Mutational analysis of a minibinder against RNA pseudouridylate synthase

The target was RNA pseudouridylate synthase from Bacillota: MKFSYVADRRTKVKTFLKSHDVSKALLAKVKFKGGNIWVNGVEQNAIYLLDIGDVVTIEIPDEEGFESLKPIKHDLNIVYEDDNFLIINKPDGVASIPSILHSNTMANFVKNYYLEQDYPNKQVHIVTRLDKDTSGLMLFAKHGYAHARLDKQLQKK

The starting minibinder had the sequence: QEEEPFFDPEPTEFIISVILVWSEVRRRASSSSSSEEARRYFARARRVIKRKIRKAKRSGNPRAYRILRSIYRALLRSQ

Here is the predicted structure of the unmutated complex.
């Protein structure tokens, strides 16, 4: 997944990307876990010095997800989906995430959905969760960058 | 070719706002003492969500407007 921004000041790539919600942890994944950084179409490192007008492109690496999150086939009431997030209407009686007490959860169903769609990113990111006996909307991020930006917006509220 | 998509924060912010409003309304409706009281919470929430959609349209963000309308329609069908 690629994202592009135009530099509005003279600064290092890592400083510029932090202002666009690319945390140190996410940047480490980009650098070392199969992502990439380009400036004006040329691969560059995180300490490269940007000029105003430079186009910075970041590739968020695909995530394998956790093997401990078992895929379980189940129907999903998908309200909205794009490349960045997934909104599902959770029924009552279904837990959001696995625990010692719960093994057939929305997270498991979404994991199976990602595998059935053959999505390159397999990591399930829950942004909002609901109690088992509460129905309603759940928001999932489809990659770690979307998750980080959504978390920041939730903290503001 | 369009390998440089933006992650637009404005549609995401509206989406979170709608989800939070709807979650609060469902929580209050589940605590209500009557089905009519519950219906009033849902009706109020629908009006609030529609107002947010109109605001997105006025701000000249057609992506935000389209996404929020899709969510609103799906929420109406799930009731």
């Amino acid at each position: 997944m690629k994202f592009s921004y135009v530099a509005d000041r003279r600064t290092k790539v890592k400083t510029f990307l932090k202002s666009h919600d690319v945390s140190k942890a996410l940047l480490a994944k980009v650098k070392f876990k199969g992502g990439n950084i380009w400036v004006n179409g040329v691969e560059q490192n995180a300490i490269y010095l940007l000029d105003i007008g430079d186009v910075v492109t970041i590739e968020i690496p695909d995530e394998e997800g956790f093997e401990s999150l078992k895929p379980i086939k189940h129907d999903l009431n998908i309200v909205y989906e794009d490349d960045n997030f997934l909104i599902i209407n959770k029924p009552d009686g279904v837990a959001s995430i696995p625990s010692i007490l719960h093994s057939n959860t929305m997270a498991n169903f979404v994991k199976n959905y990602y595998l059935e769609q053959d999505y390159p990113n397999k990591q399930v990111h829950i942004v909002t969760r609901l109690d088992k006996d509460t129905s309603g909307l759940m928001l999932f991020a489809k990659h770690g960058y979307a998750h980080a930006r959504l978390d920041k917006q939730l903290q503001k509220k | 070719q369009e390998e440089e998509p933006f992650f637009d924060p404005e549609p995401t912010e509206f989406i979170i706002s709608v989800i939070l409003v709807w979650s609060e309304v469902r929580r209050r409706a589940s605590s209500s003492s009557s089905s009519e009281e519950a219906r009033r919470y849902f009706a109020r929430a629908r009006r609030v969500i529609k107002r947010k959609i109109r605001k997105a349209k006025r701000s000249g963000n057609p992506r935000a407007y389209r996404i929020l309308r899709s969510i609103y329609r799906a929420l109406l069908r799930s009731q």

All structures and outcomes described here were predicted computationally, and none was tested by experiment.

The first trial introduced F7L, E13R and R26I into the binder. Phe7 had rested against target Phe3, Asn84, Ala146 and Arg149, while Glu13 and Arg26 had hydrogen-bonded to target Gln153 and Ser135, respectively. When these mutations were introduced, predicted binding stayed about the same, and the parent sequence, the best design so far, was retained. Leu7 kept only target Ala146 and Ile26 lost hydrogen bonding, whereas Arg13 preserved its bond, presumably because it involved the backbone.

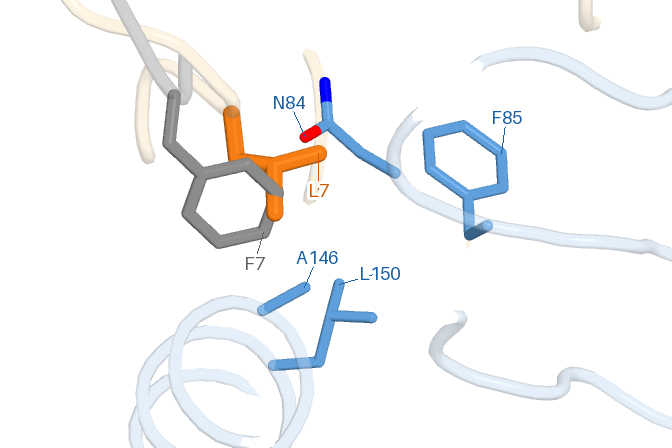
F7L near target Asn84 and Ala146, with the old side chain gray, the new one orange and target residues blue. Only one of the repeated predictions is pictured each time, with dashes for its possible hydrogen bonds; only those that persist from model to model count as bonds in the text.

The second trial combined E4D, I16L and A74V. Binder Glu4 had lacked a steady partner, Ile16 had touched target Leu150, Gln153 and Leu154, and Ala74 had met target Val79. With these mutations, computed affinity stayed roughly where it was, and none was kept. Leu16 lost target Leu150 while Val74 retained its partner, suggesting tolerance of modest aliphatic exchanges.

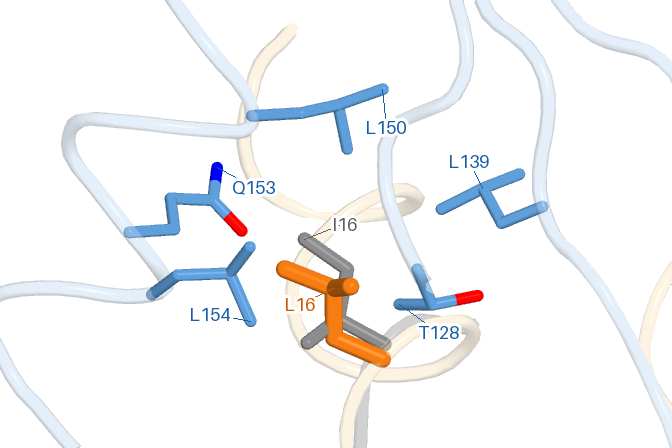
I16L beside target Leu150, Gln153 and Leu154.

The third trial paired E3Y with I71H. Binder Glu3 had grazed target Ser4, and Ile71 had lain against target Val79 and Ile87. The variant was predicted to be a worse binder than the parent sequence and was discarded. It could not be placed reliably, possibly because polar histidine suited that aliphatic patch poorly.

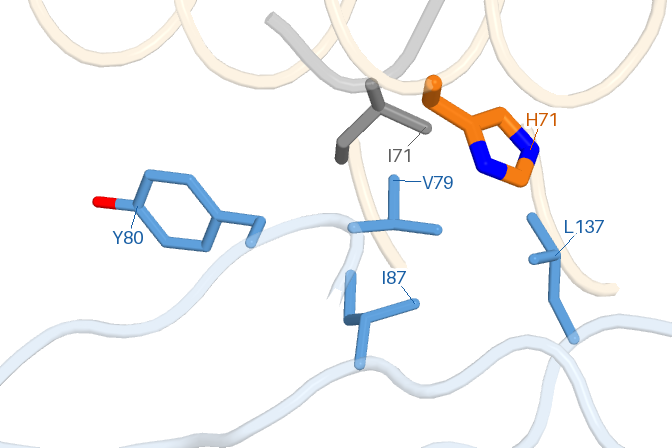
I71H near target Val79, Tyr80 and Ile87.

The fourth trial made E13Q and I19M. Binder Glu13 had bonded to target Gln153, and Ile19 had nestled among target Ile87, Leu137 and Leu139. The model indicated a probable loss of affinity, and the parent sequence stood. No dependable binding mode emerged. Since position 13 had accepted arginine, the longer, flexible methionine was the likelier cause.

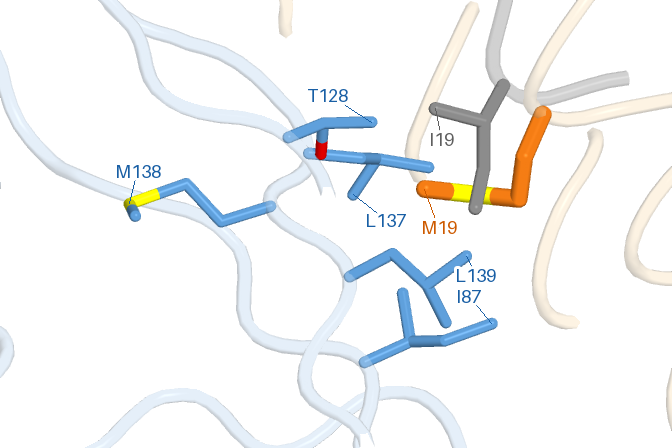
I19M among target Ile87, Leu137 and Leu139.

The fifth trial comprised P9F, I19V and A74L. Binder Pro9 had brushed target Arg149 and Gln153, while Ile19 and Ala74 had made the aliphatic contacts already described. The mutations were expected to weaken binding and were dropped. The complex was uncertain, but a second loss involving Ile19 suggested a need for isoleucine's particular shape, although neither trial isolated it.

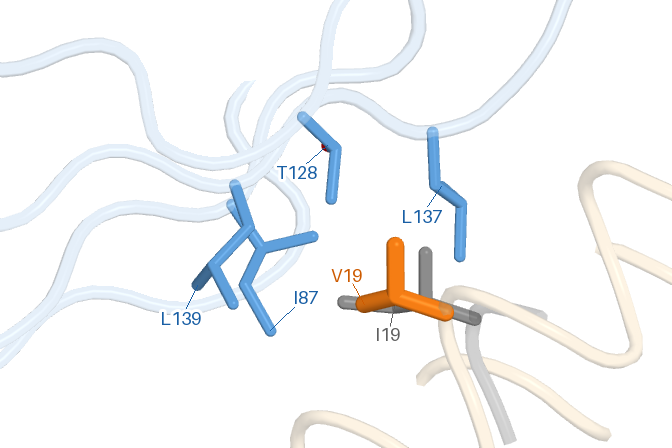
I19V among target Ile87, Leu137 and Leu139.

The sixth trial tested I15M, R26D and S78A. Binder Ile15 had contacted target Phe85 and Ile87, while Arg26 and Ser78 had hydrogen-bonded to target Ser135 and Asn89, respectively. Predicted affinity stayed about level, leaving the parent sequence in place. Met15 additionally reached target Leu139, Asp26 still bonded to target Ser135, and Ala78 lost contact, so gains and losses may have cancelled.

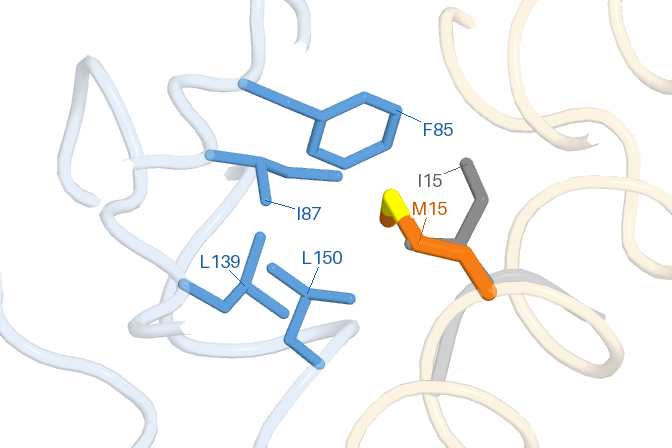
I15M beside target Phe85, Ile87 and Leu139.

The seventh trial paired F6M with I67T. Binder Phe6, in a loop, had skimmed target Phe3 and Ser4, and Ile67, in the third helix, had leaned on target Tyr80. When both were introduced, predicted binding improved greatly, and the variant became the parent sequence. The binder shifted, with Met6 touching target Phe3 and forming backbone-to-backbone hydrogen bonds with target Lys2 and Ser4. Thr67 met target Phe85, while binder Ser70 and Ala74 settled against target Tyr80. Strand-like pairing of the loop or reseating of the helix around the smaller threonine could have explained the gain.

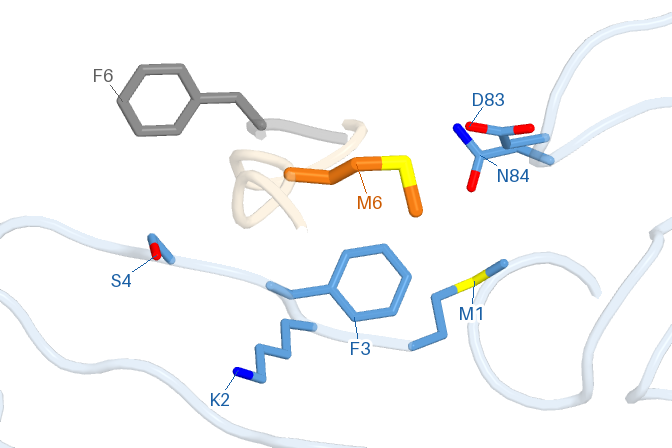
F6M alongside target Lys2, Phe3 and Ser4.

The eighth trial made P9A and S78L. Binder Pro9 now lay against target Phe3 and Tyr145, and Ser78 against target Val79. With these mutations, modelled affinity hardly moved, and neither was adopted. Ala9 gave up the aromatic contacts, while Leu78 reached target Leu137 as binder Trp22 lost it, perhaps merely redistributing hydrophobic burial.

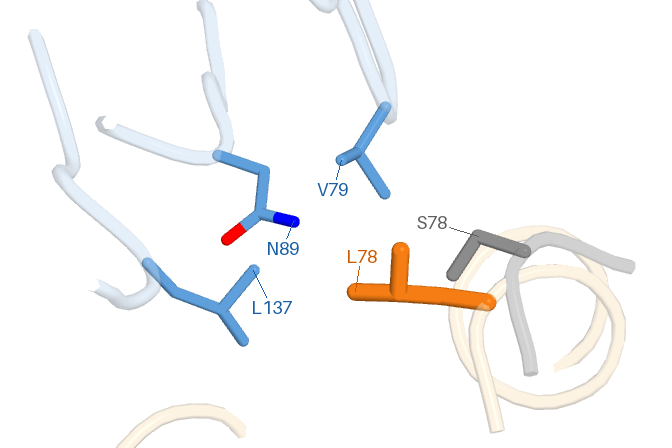
S78L near target Val79, Asn89 and Leu137.

The ninth trial combined T12R and T67N. Both binder threonines had touched target Phe85, and Thr12 had also contacted target Leu150 and hydrogen-bonded to target Gln153. The variant was predicted to be a far worse binder and was rejected. Its placement was unresolved, but exchanging threonine's methyl groups for larger polar groups plausibly disfavored this nonpolar surface.

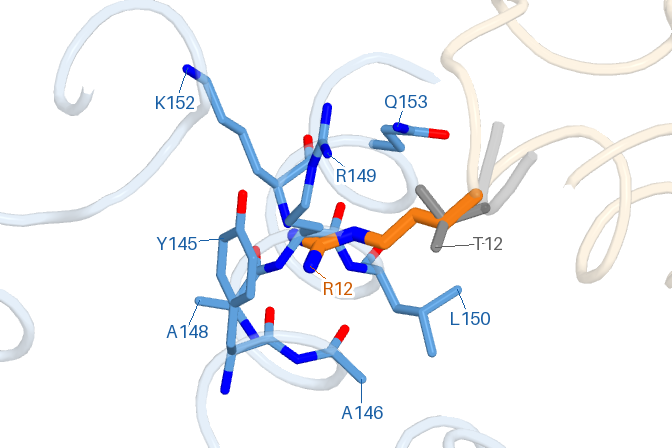
T12R, overlaid on the parent pose, near target Arg149, Leu150 and Gln153.

The tenth trial tested F7A and I15L. Binder Phe7 had touched target Ser4, and Ile15 had sat against target Phe85 and Leu139. The prediction pointed to a large loss of affinity, so neither was kept. No reliable contacts were available to explain it, although reduced loop bulk or altered branching at position 15 might have contributed.

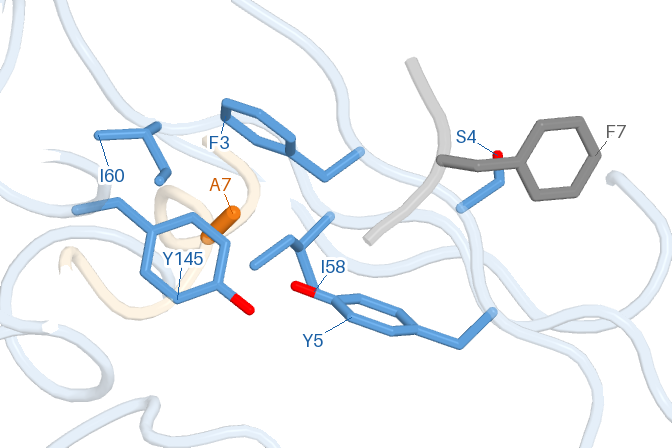
F7A, overlaid on the parent pose, near target Phe3, Ser4 and Tyr5.

The eleventh trial comprised E3M, R26L and L75Y. Binder Glu3 had lacked stable contact, Arg26 had hydrogen-bonded to target Asn89, and Leu75 had rested on target Leu137. The mutations were expected to weaken binding sharply and were discarded. The binding mode was uncertain, but leucine could not reproduce arginine's side-chain bonding, and tyrosine may have crowded an aliphatic contact.

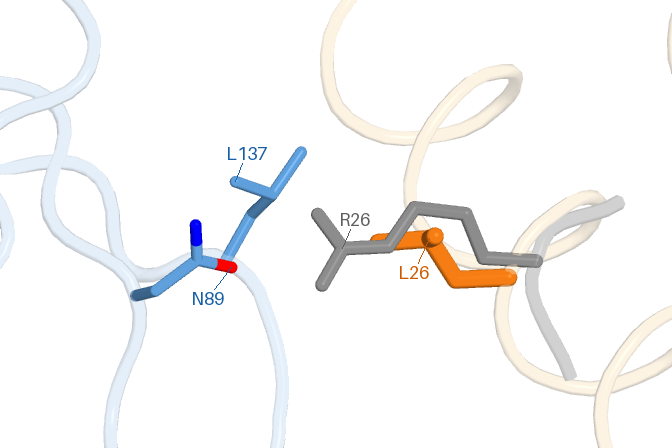
R26L, overlaid on the parent pose, near target Asn89 and Leu137.

The twelfth trial paired I71Y with L75E. Binder Ile71 had contacted target Tyr80 and Ile87, and Leu75 had covered target Leu137. Predicted affinity went down steeply, and the parent sequence remained. No convincing complex formed, probably because aromatic bulk or a buried charge disrupted the third helix's hydrophobic face.

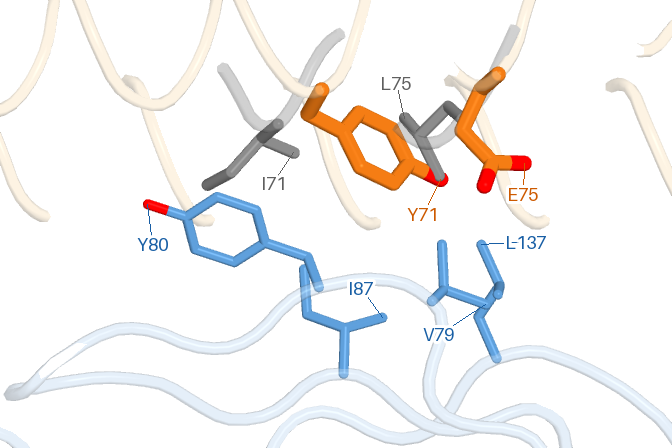
I71Y and L75E, overlaid on the parent pose, near target Tyr80, Ile87 and Leu137.

The thirteenth trial made M6I, S70N and S78M. Binder Met6 had paired with target Lys2 and Ser4, while Ser70 and Ser78 had touched target Tyr80 and Val79, respectively. When these were introduced, computed binding was essentially unchanged, and they were not carried forward. Ile6 lost the backbone bonds and Asn70 kept its partner. Met78 added target Asn89 and Leu137, possibly compensating, although binder Arg26 lost its hydrogen bond.

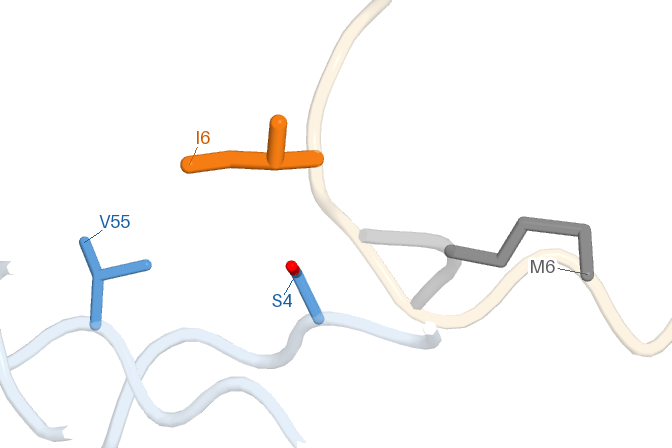
M6I near target Ser4 and Val55.

The fourteenth trial combined F7N, S23N and S70R. Binder Phe7 had contacted target Ser4, Ser23 had scarcely reached target Leu137, and Ser70 had met target Tyr80. With these mutations, predicted affinity rose, giving a new parent sequence. The binder shifted, and Asn23 fitted against target Gly136 and Leu137, hydrogen-bonding to the latter's backbone. Arg70 stayed on target Tyr80, Asn7 made only glancing contact, and binder Pro11 and Ile16 gained target Phe85 and Val127, respectively. The longer reach of Asn23 offered a plausible explanation, but it was not tested alone.

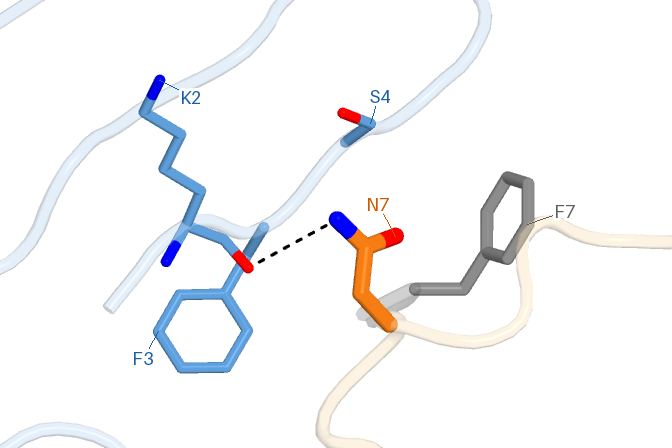
F7N beside target Lys2, Phe3 and Ser4.

The fifteenth trial tested T12Q, R63L and A74R. Binder Thr12 had made a backbone hydrogen bond to target Gln153, Arg63 had lacked a steady partner, and Ala74 had adjoined target Val79 and Tyr80. The model suggested a large loss of affinity, and the variant was rejected. Gln12 kept its bond, and Arg74 bonded to the backbone of target Ile78 and Val79 but left Tyr80. Binder Pro11 lost target Phe85 and binder Ser78 lost target Val79, so the larger side chains may have disturbed neighboring packing.

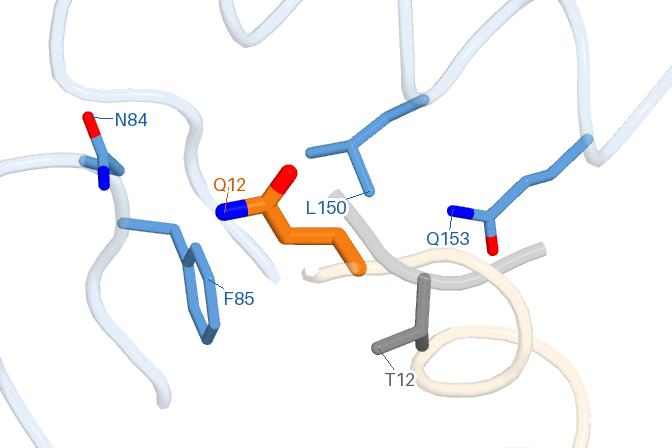
T12Q near target Phe85, Leu150 and Gln153.

The sixteenth trial comprised N7K, R26F and T67I. Binder Asn7 had grazed target Phe3 and Ser4, Arg26 had bonded to target Asn89, and Thr67 had touched target Phe85. The computed result was a large drop in affinity, and none was kept. Lys7 remained peripheral, and Phe26 lay on target Ser135 without hydrogen bonding. Ile67 returned to target Tyr80 while binder Ile16, Ala74 and Ser78 lost contacts, suggesting that the earlier reseating was partly undone.

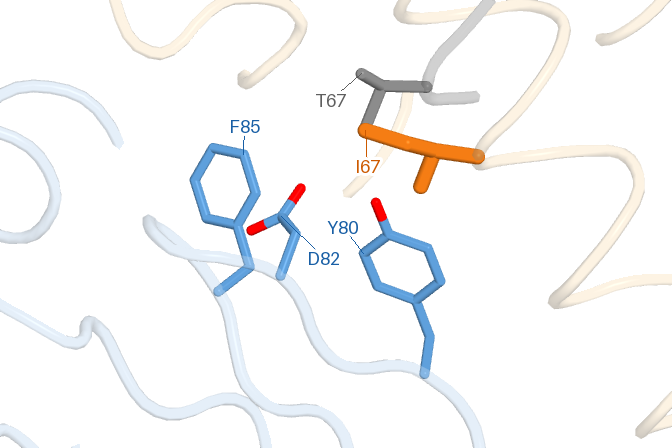
T67I near target Tyr80, Asp82 and Phe85.

The best design carried F6M, F7N, S23N, I67T and S70R, and was predicted to bind far better than the starting sequence: QEEEPMNDPEPTEFIISVILVWNEVRRRASSSSSSEEARRYFARARRVIKRKIRKAKRSGNPRAYRTLRRIYRALLRSQ

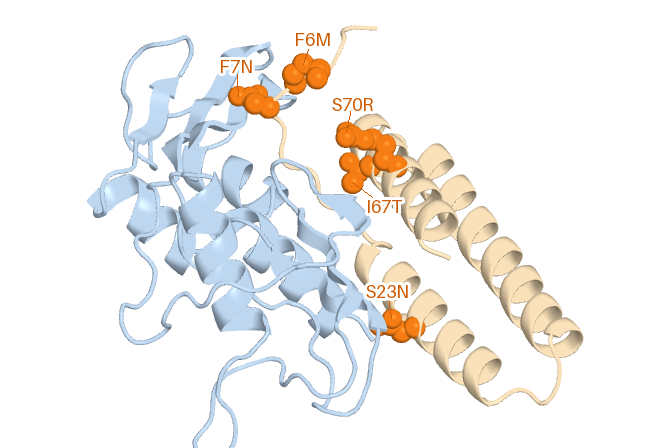
The final complex, with the target pale blue, the binder pale orange and the mutated side chains as orange spheres.

Overall, the predictions favored aliphatic side chains at binder Ile15, Ile19, Ile71 and Leu75, covering the target strands around Phe85, Ile87, Leu137 and Leu139, with binder Ile16 against target Leu150 and Leu154. Around this core they favored compact residues at binder positions 12, 67 and 74, and hydrogen-bonding side chains at 23 and 26, facing the target's Leu137 backbone and Asn89. Binder position 78 was permissive, as was 26 in the starting arrangement. Although no mutation was tested alone, the predictions argued against resizing Ile19, placing polar or aromatic residues at 71 and 75, replacing Thr67, or introducing long side chains at 12 and 74.